The target is the Rho-binding antiterminator from Bacteroidota: MKREPYHPISCDFHSELELLAMRGTACEIVYLDEKDQTRTITDQIADLYTRRKEEFLLLRNGLTIRLDRLVSVNGMALKNYC

The starting nanobody, numbered sequentially rather than by an antibody scheme: QVQLVESGGGLVQAGGSLRLSCAVSGRTDDIESVGWFRQAPGKEREFVATIIWVNGFPLYADSVKGRFTISRDTAKNMVFLQMNSLKIEDTALYYCAVLDYSIVSNVPKPKDYNYWGQGTQVTVSS

All structures and binding effects here are computed, not measured.

Trial 1 is I52V+V54L, in the binder's CDR2, where Ile52 rests on target Leu58 and Val54 on target Tyr49. Computationally, this binder compares unfavorably with the starting design, which remains the incumbent. Val52 still touches Leu58, and Leu54 reaches target Arg51 as well as Tyr49. The contacts do not explain the setback.

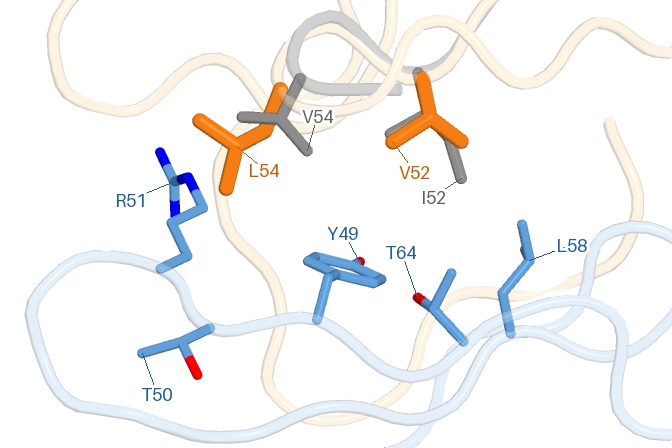
I52V+V54L near target Tyr49, Arg51 and Leu58, with old side chains gray, new ones orange and target residues blue. Only one of the repeated predictions is pictured each time, with dashes for its possible hydrogen bonds; the text counts only contacts that most of the models share.

Trial 2 is Y101D, in CDR3. Binder Tyr101 lies against target Arg3 and Glu54 and hydrogen-bonds to Glu54 and Arg66. Following this swap, the binder is predicted to bind more tightly, and it becomes the incumbent. Asp101 gives up those hydrogen bonds for a salt bridge and a backbone hydrogen bond with Arg3, while the backbone of binder Ser102 engages target Arg3 and Arg51. A small acid probably suits these arginines better than a bulky ring.

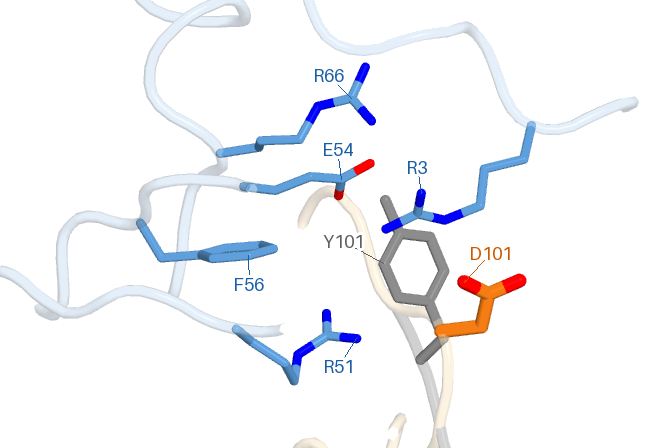
Y101D among target Arg3, Arg51, Glu54 and Arg66.

Trial 3 is F57V+S105A. In CDR2, Phe57 covers target Ala46, Leu58 and Arg60; in CDR3, Ser105 bonds to target Thr64 through both backbone and side chain. In the model, the pair appears to impair binding and is dropped. Val57 reaches only Leu58, and Ala105 keeps only the backbone bond. Either loss could be responsible.

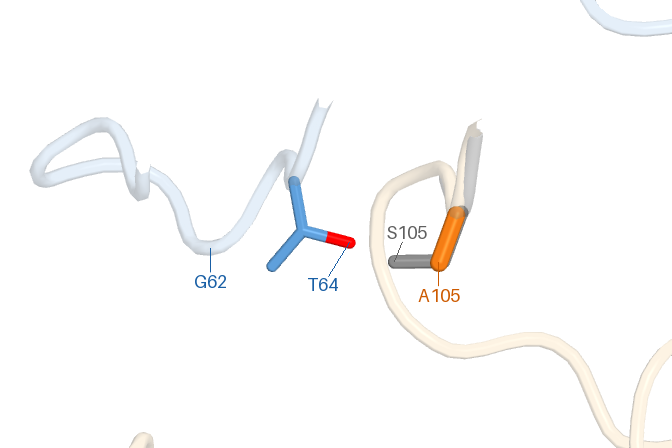
S105A beside target Gly62 and Thr64.

Trial 4 is D101Y+I103Q+S105Y, all in CDR3. Asp101 pairs with target Arg3, and Ser105 bonds to target Thr64. Ile103 lies against target Arg3, Arg66 and Arg69, its backbone bonded to that of Arg66. This variant's affinity is estimated to be far lower than the incumbent's. Gln103 adds hydrogen bonds to target Glu4, Glu34 and Arg66, and Tyr105 reaches target Tyr49, but the Arg3 salt bridge is gone. Undoing the gain from trial 2 probably accounts for part of the drop.

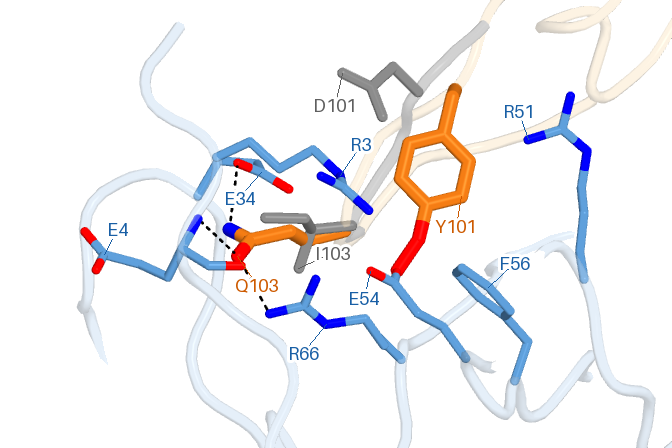
D101Y+I103Q near target Arg3, Glu4, Glu34, Glu54 and Arg66.

Trial 5 is I103E alone, replacing the binder's nonpolar side chain among target Arg3, Arg66 and Arg69. The computed binding compares very unfavorably with the incumbent's, so Ile103 stays. Yet Glu103 forms salt bridges with Arg66 and Arg69 and bonds to the backbone of target Glu4. Binder Asp101 also shifts, gaining a salt bridge with target Arg51 and losing its packing on Arg3. These contacts offer no clear explanation, a reminder that attractive charge pairs do not guarantee a gain.

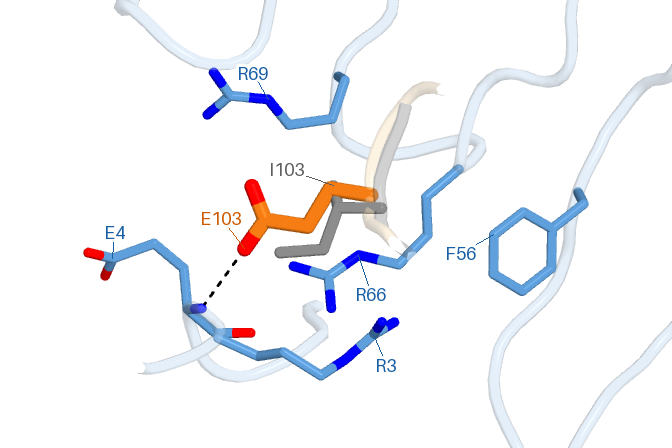
I103E among target Arg3, Glu4, Arg66 and Arg69.

Trial 6 is F57D+D101S. It replaces the binder's ring over target Ala46, Leu58 and Arg60, and its acid paired with target Arg3. With these swaps, the binder is expected to bind much less tightly, and neither is kept. Asp57 sits near the like charge of target Asp47, while Ser101 hydrogen-bonds to Arg3 but cannot form a salt bridge. Repulsion, lost nonpolar cover and lost charge pairing may all contribute.

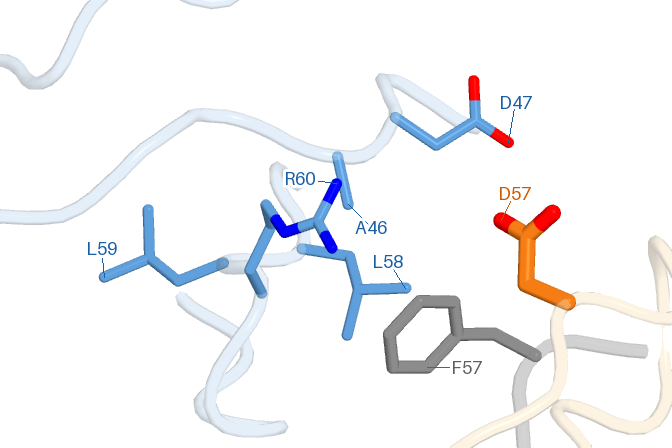
F57D near target Ala46, Asp47, Leu58 and Arg60.

Trial 7 is F57V alone, again replacing the ring that spans target Ala46, Leu58 and Arg60. The swap appears to impair modelled binding severely and is discarded. Val57 touches only Leu58, so a small hydrophobic side chain seems unable to cover this patch. The milder loss in trial 3 hints that S105A offset some of the damage there.

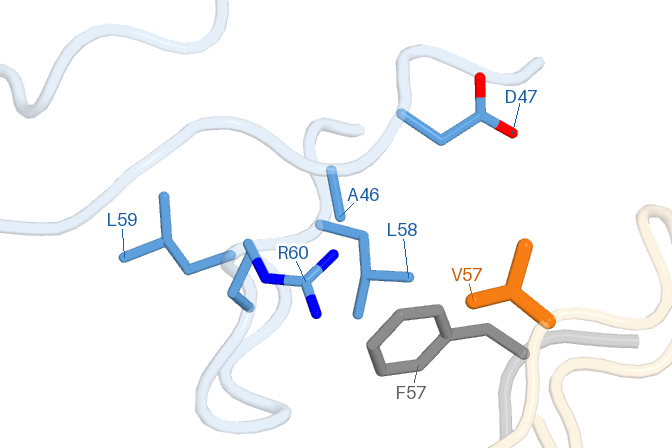
F57V beside target Ala46, Leu58 and Arg60.

Trial 8 is R27D+N55Y+N106Y, spread across the CDRs. Binder Arg27 sits near the like charge of target Arg52, Asn55 hydrogen-bonds to target Asp47, and Asn106 grazes target Tyr31 and Leu63. The estimated affinity is lower than that of the incumbent, which stands. Asp27 finds no steady partner, and Tyr106 rests on target Asn61 and Leu63. Tyr55 keeps the Asp47 bond and spreads onto target Tyr49 and Leu58, while binder Phe57 loses target Ala46. The added bulk may crowd Phe57, though no swap is tested alone.

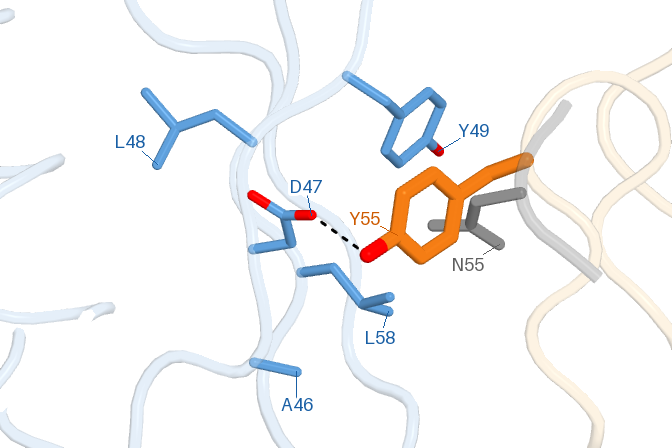
N55Y near target Ala46, Asp47, Tyr49 and Leu58.

Trial 9 is D29N+V54I+F57V. In CDR1, Asp29 touches target Arg52; in CDR2, Val54 rests on target Tyr49 and Arg51, and Phe57 on target Ala46, Leu58 and Arg60. Computationally, this binder fares far worse than the incumbent and is set aside. The model cannot place it reliably on the target, so there are no new contacts to interpret. F57V, already costly alone, is a plausible contributor.

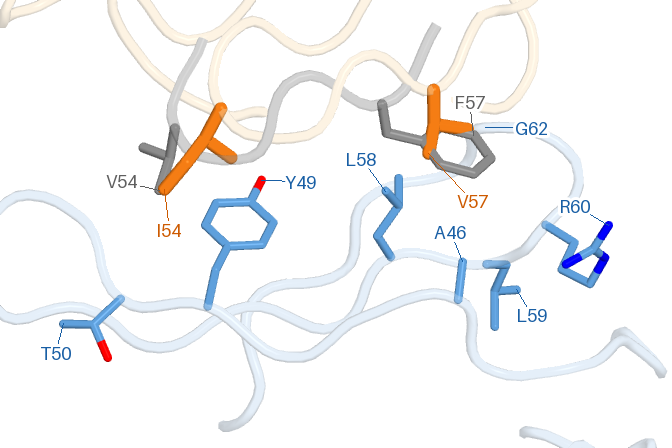
V54I+F57V with target Ala46, Tyr49, Leu58 and Arg60.

Trial 10 is N55S+I103E+S105A. Binder Asn55 bonds to target Asp47, Ile103 lies among target Arg3, Arg66 and Arg69, and Ser105 bonds to target Thr64. Following these swaps, the binder is predicted to bind more tightly, and all three pass into the new incumbent. Ser55 keeps the Asp47 bond and touches target Tyr49, and Ala105 holds Thr64 through its backbone. Glu103 forms salt bridges with Arg66 and Arg69, as in trial 5, but this time also rests on Arg3. Its value apparently depends on the accompanying swaps; perhaps smaller side chains at 55 and 105 let the loops settle differently.

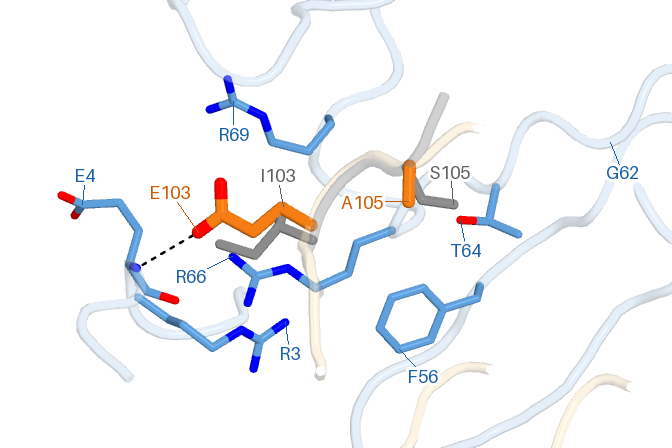
I103E+S105A with target Arg3, Thr64, Arg66 and Arg69.

Trial 11 is E32Q+P108M. In CDR1, Glu32 hydrogen-bonds to target Tyr49 and forms a salt bridge with target Arg51; in CDR3, Pro108 touches target Gly62. The pair appears to improve computed binding and is carried forward. Gln32 keeps just the Tyr49 bond. Met108 covers target Asn61 and Gly62, and binder Asn106 now bonds to the Asn61 backbone and lies against target Gly62 and Leu63. A closer CDR3 fit may outweigh the lost salt bridge, but neither swap can be credited alone.

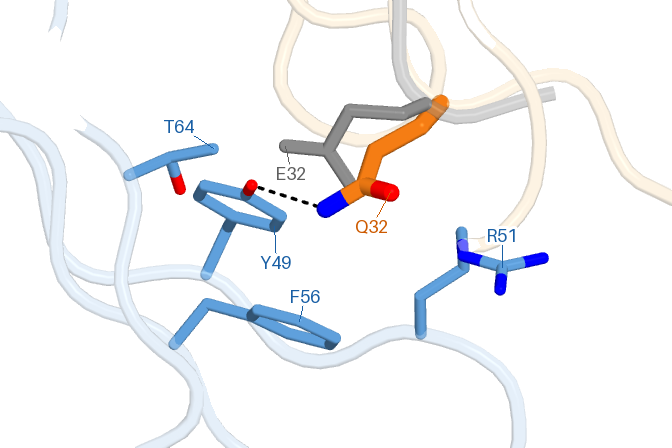
E32Q beside target Tyr49 and Arg51.

Trial 12 is D30E+Q32E+E103Q. Binder Asp30 pairs with target Arg52, Gln32 bonds to target Tyr49, and Glu103 pairs with target Arg66 and Arg69. The variant's affinity is estimated to be close to the incumbent's, and the incumbent stays. Glu30 keeps the Arg52 salt bridge and Glu32 restores the one to target Arg51, while Gln103 trades its salt bridges for a hydrogen bond to Arg66. Gains in CDR1 may balance losses in CDR3.

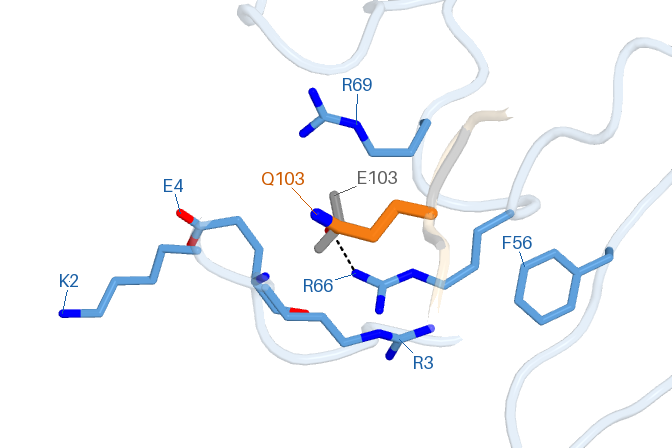
E103Q near target Arg3, Glu4, Arg66 and Arg69.

Trial 13 is E103K+V104Q+N106H, all in CDR3. Glu103 pairs with target Arg66 and Arg69, Val104 nestles against target Tyr31, Asp33, Ile65 and Arg69, and Asn106 bonds to the backbone of target Asn61. In the calculation, this binder compares unfavorably with the incumbent and is dropped. His106 preserves the old contacts, but Lys103 brings positive charge near Arg69, and Gln104 leaves Ile65 and Arg69 for target Leu32 and Glu34. Repulsion and lost nonpolar packing are both plausible causes.

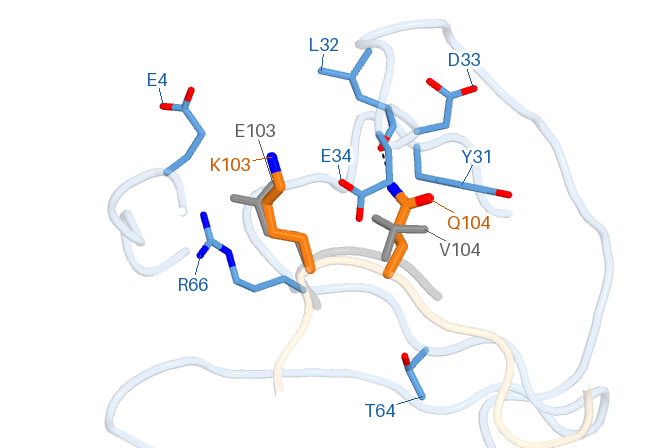
E103K+V104Q with target Tyr31, Leu32, Asp33, Glu34 and Arg66.

Trial 14 is I31E+M108T. In CDR1, Ile31 only brushes target Arg51; in CDR3, Met108 lies on target Asn61 and Gly62. With this pair, the binder is expected to bind about as tightly as the incumbent, which is retained. Glu31 stays marginal, and Thr108 makes only faint contact with Asn61 and Gly62. Methionine's own packing therefore seems dispensable, at least in this combination.

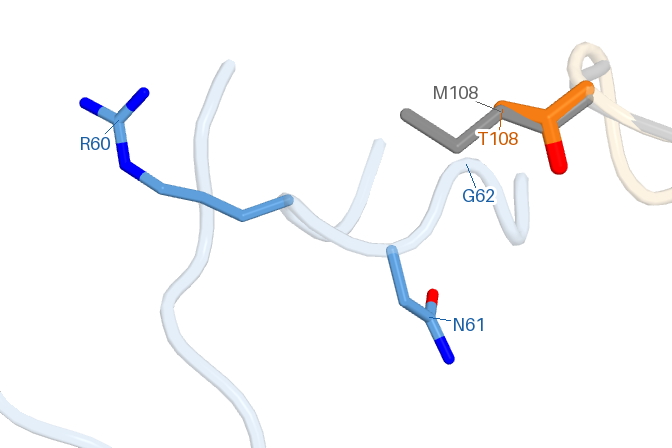
M108T beside target Asn61 and Gly62.

Trial 15 is S55Y+F57L+V104Y. Binder Ser55 bonds to target Asp47, Phe57 now covers target Ala46, Asp47 and Leu58, and Val104 sits against target Tyr31, Asp33, Ile65 and Arg69. Together the swaps appear to weaken predicted binding greatly, and none is kept. Tyr55 retains the Asp47 bond, but Leu57 hardly reaches its patch, and binder Ile52 loses Leu58. Tyr104 keeps only Tyr31 and turns to target Leu63. A poorer fit in both loops is the likely reason.

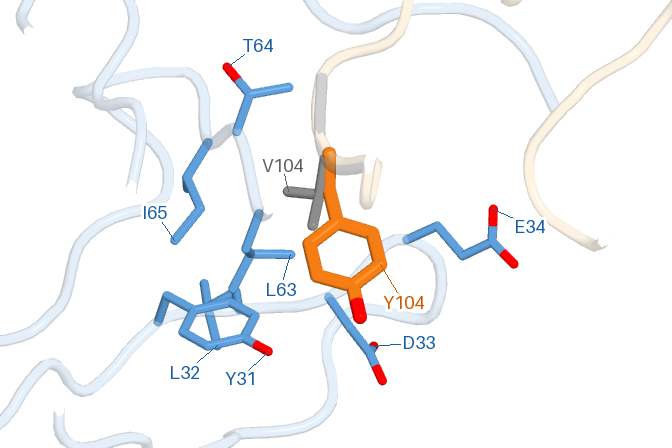
V104Y near target Tyr31, Asp33, Leu63 and Ile65.

Trial 16 is F57H+E103M+M108P. Binder Phe57 covers target Ala46, Asp47 and Leu58, Glu103 pairs with target Arg66 and Arg69, and Met108 rests on target Asn61 and Gly62. The estimated affinity is lower than the incumbent's, so the swaps are discarded. His57 reaches the same residues with a more polar ring, Met103 packs broadly without salt bridges, and Pro108 makes little contact. Each could cost something, and their shares cannot be separated.

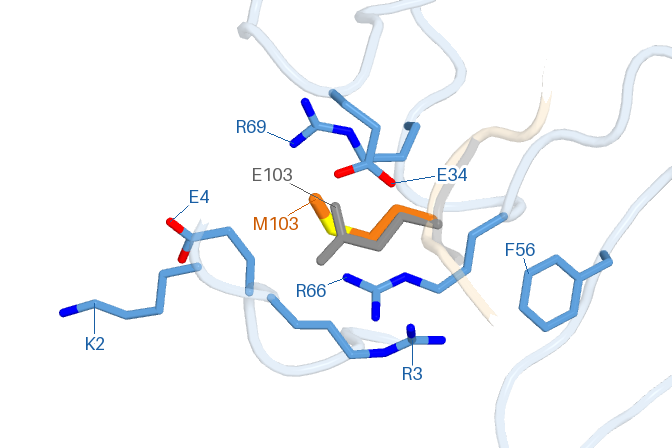
E103M among target Arg3, Glu4, Glu34, Arg66 and Arg69.

The best design overall comes from trial 11 and carries E32Q+N55S+Y101D+I103E+S105A+P108M. Its interface is modelled with confidence, and it is predicted to bind far better than the starting nanobody.

Its sequence is: QVQLVESGGGLVQAGGSLRLSCAVSGRTDDIQSVGWFRQAPGKEREFVATIIWVSGFPLYADSVKGRFTISRDTAKNMVFLQMNSLKIEDTALYYCAVLDDSEVANVMKPKDYNYWGQGTQVTVSS

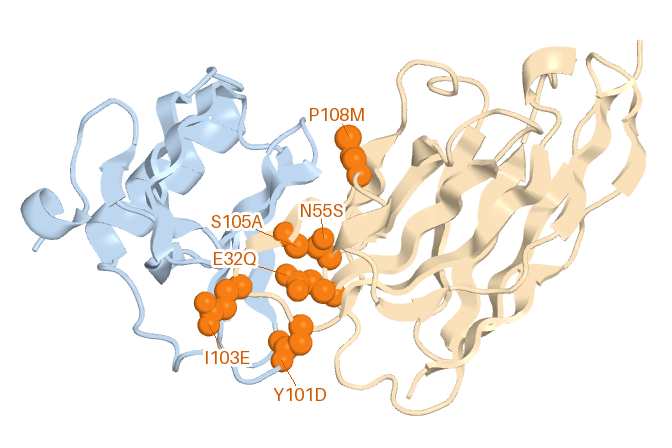
The final complex, with the target pale blue, the binder pale orange and side chains that differ from the start as orange spheres.

For this target, the predictions favor phenylalanine at binder position 57, over target Ala46, Asp47 and Leu58. Valine there is costly even alone, and every variant with aspartate, leucine or histidine there also falls behind. Nearby, they favor keeping Ile52 and Val54 against target Tyr49 and Leu58, with a small hydrogen-bonding side chain at 55, rather than tyrosine, for target Asp47.

The target's arginines favor well-placed acids: binder Asp101 between Arg3 and Arg51, the only gain traced to a single swap, and binder Asp30 against Arg52. Glutamate at 103 pairs with Arg66 and Arg69, but comes out ahead only alongside Ser55 and Ala105. Positive charge there is best avoided. Position 32 can hold target Tyr49 with either glutamine or glutamate.

Finally, the predictions favor a CDR3 that runs along the target's strand, with binder residues 103, 105 and 107 bonded backbone to backbone with target Arg66, Thr64 and Gly62. That arrangement seems best served by a compact nonpolar residue at 104, against target Tyr31 and Ile65, and a small one at 105. Positions 31 and 108 look more forgiving.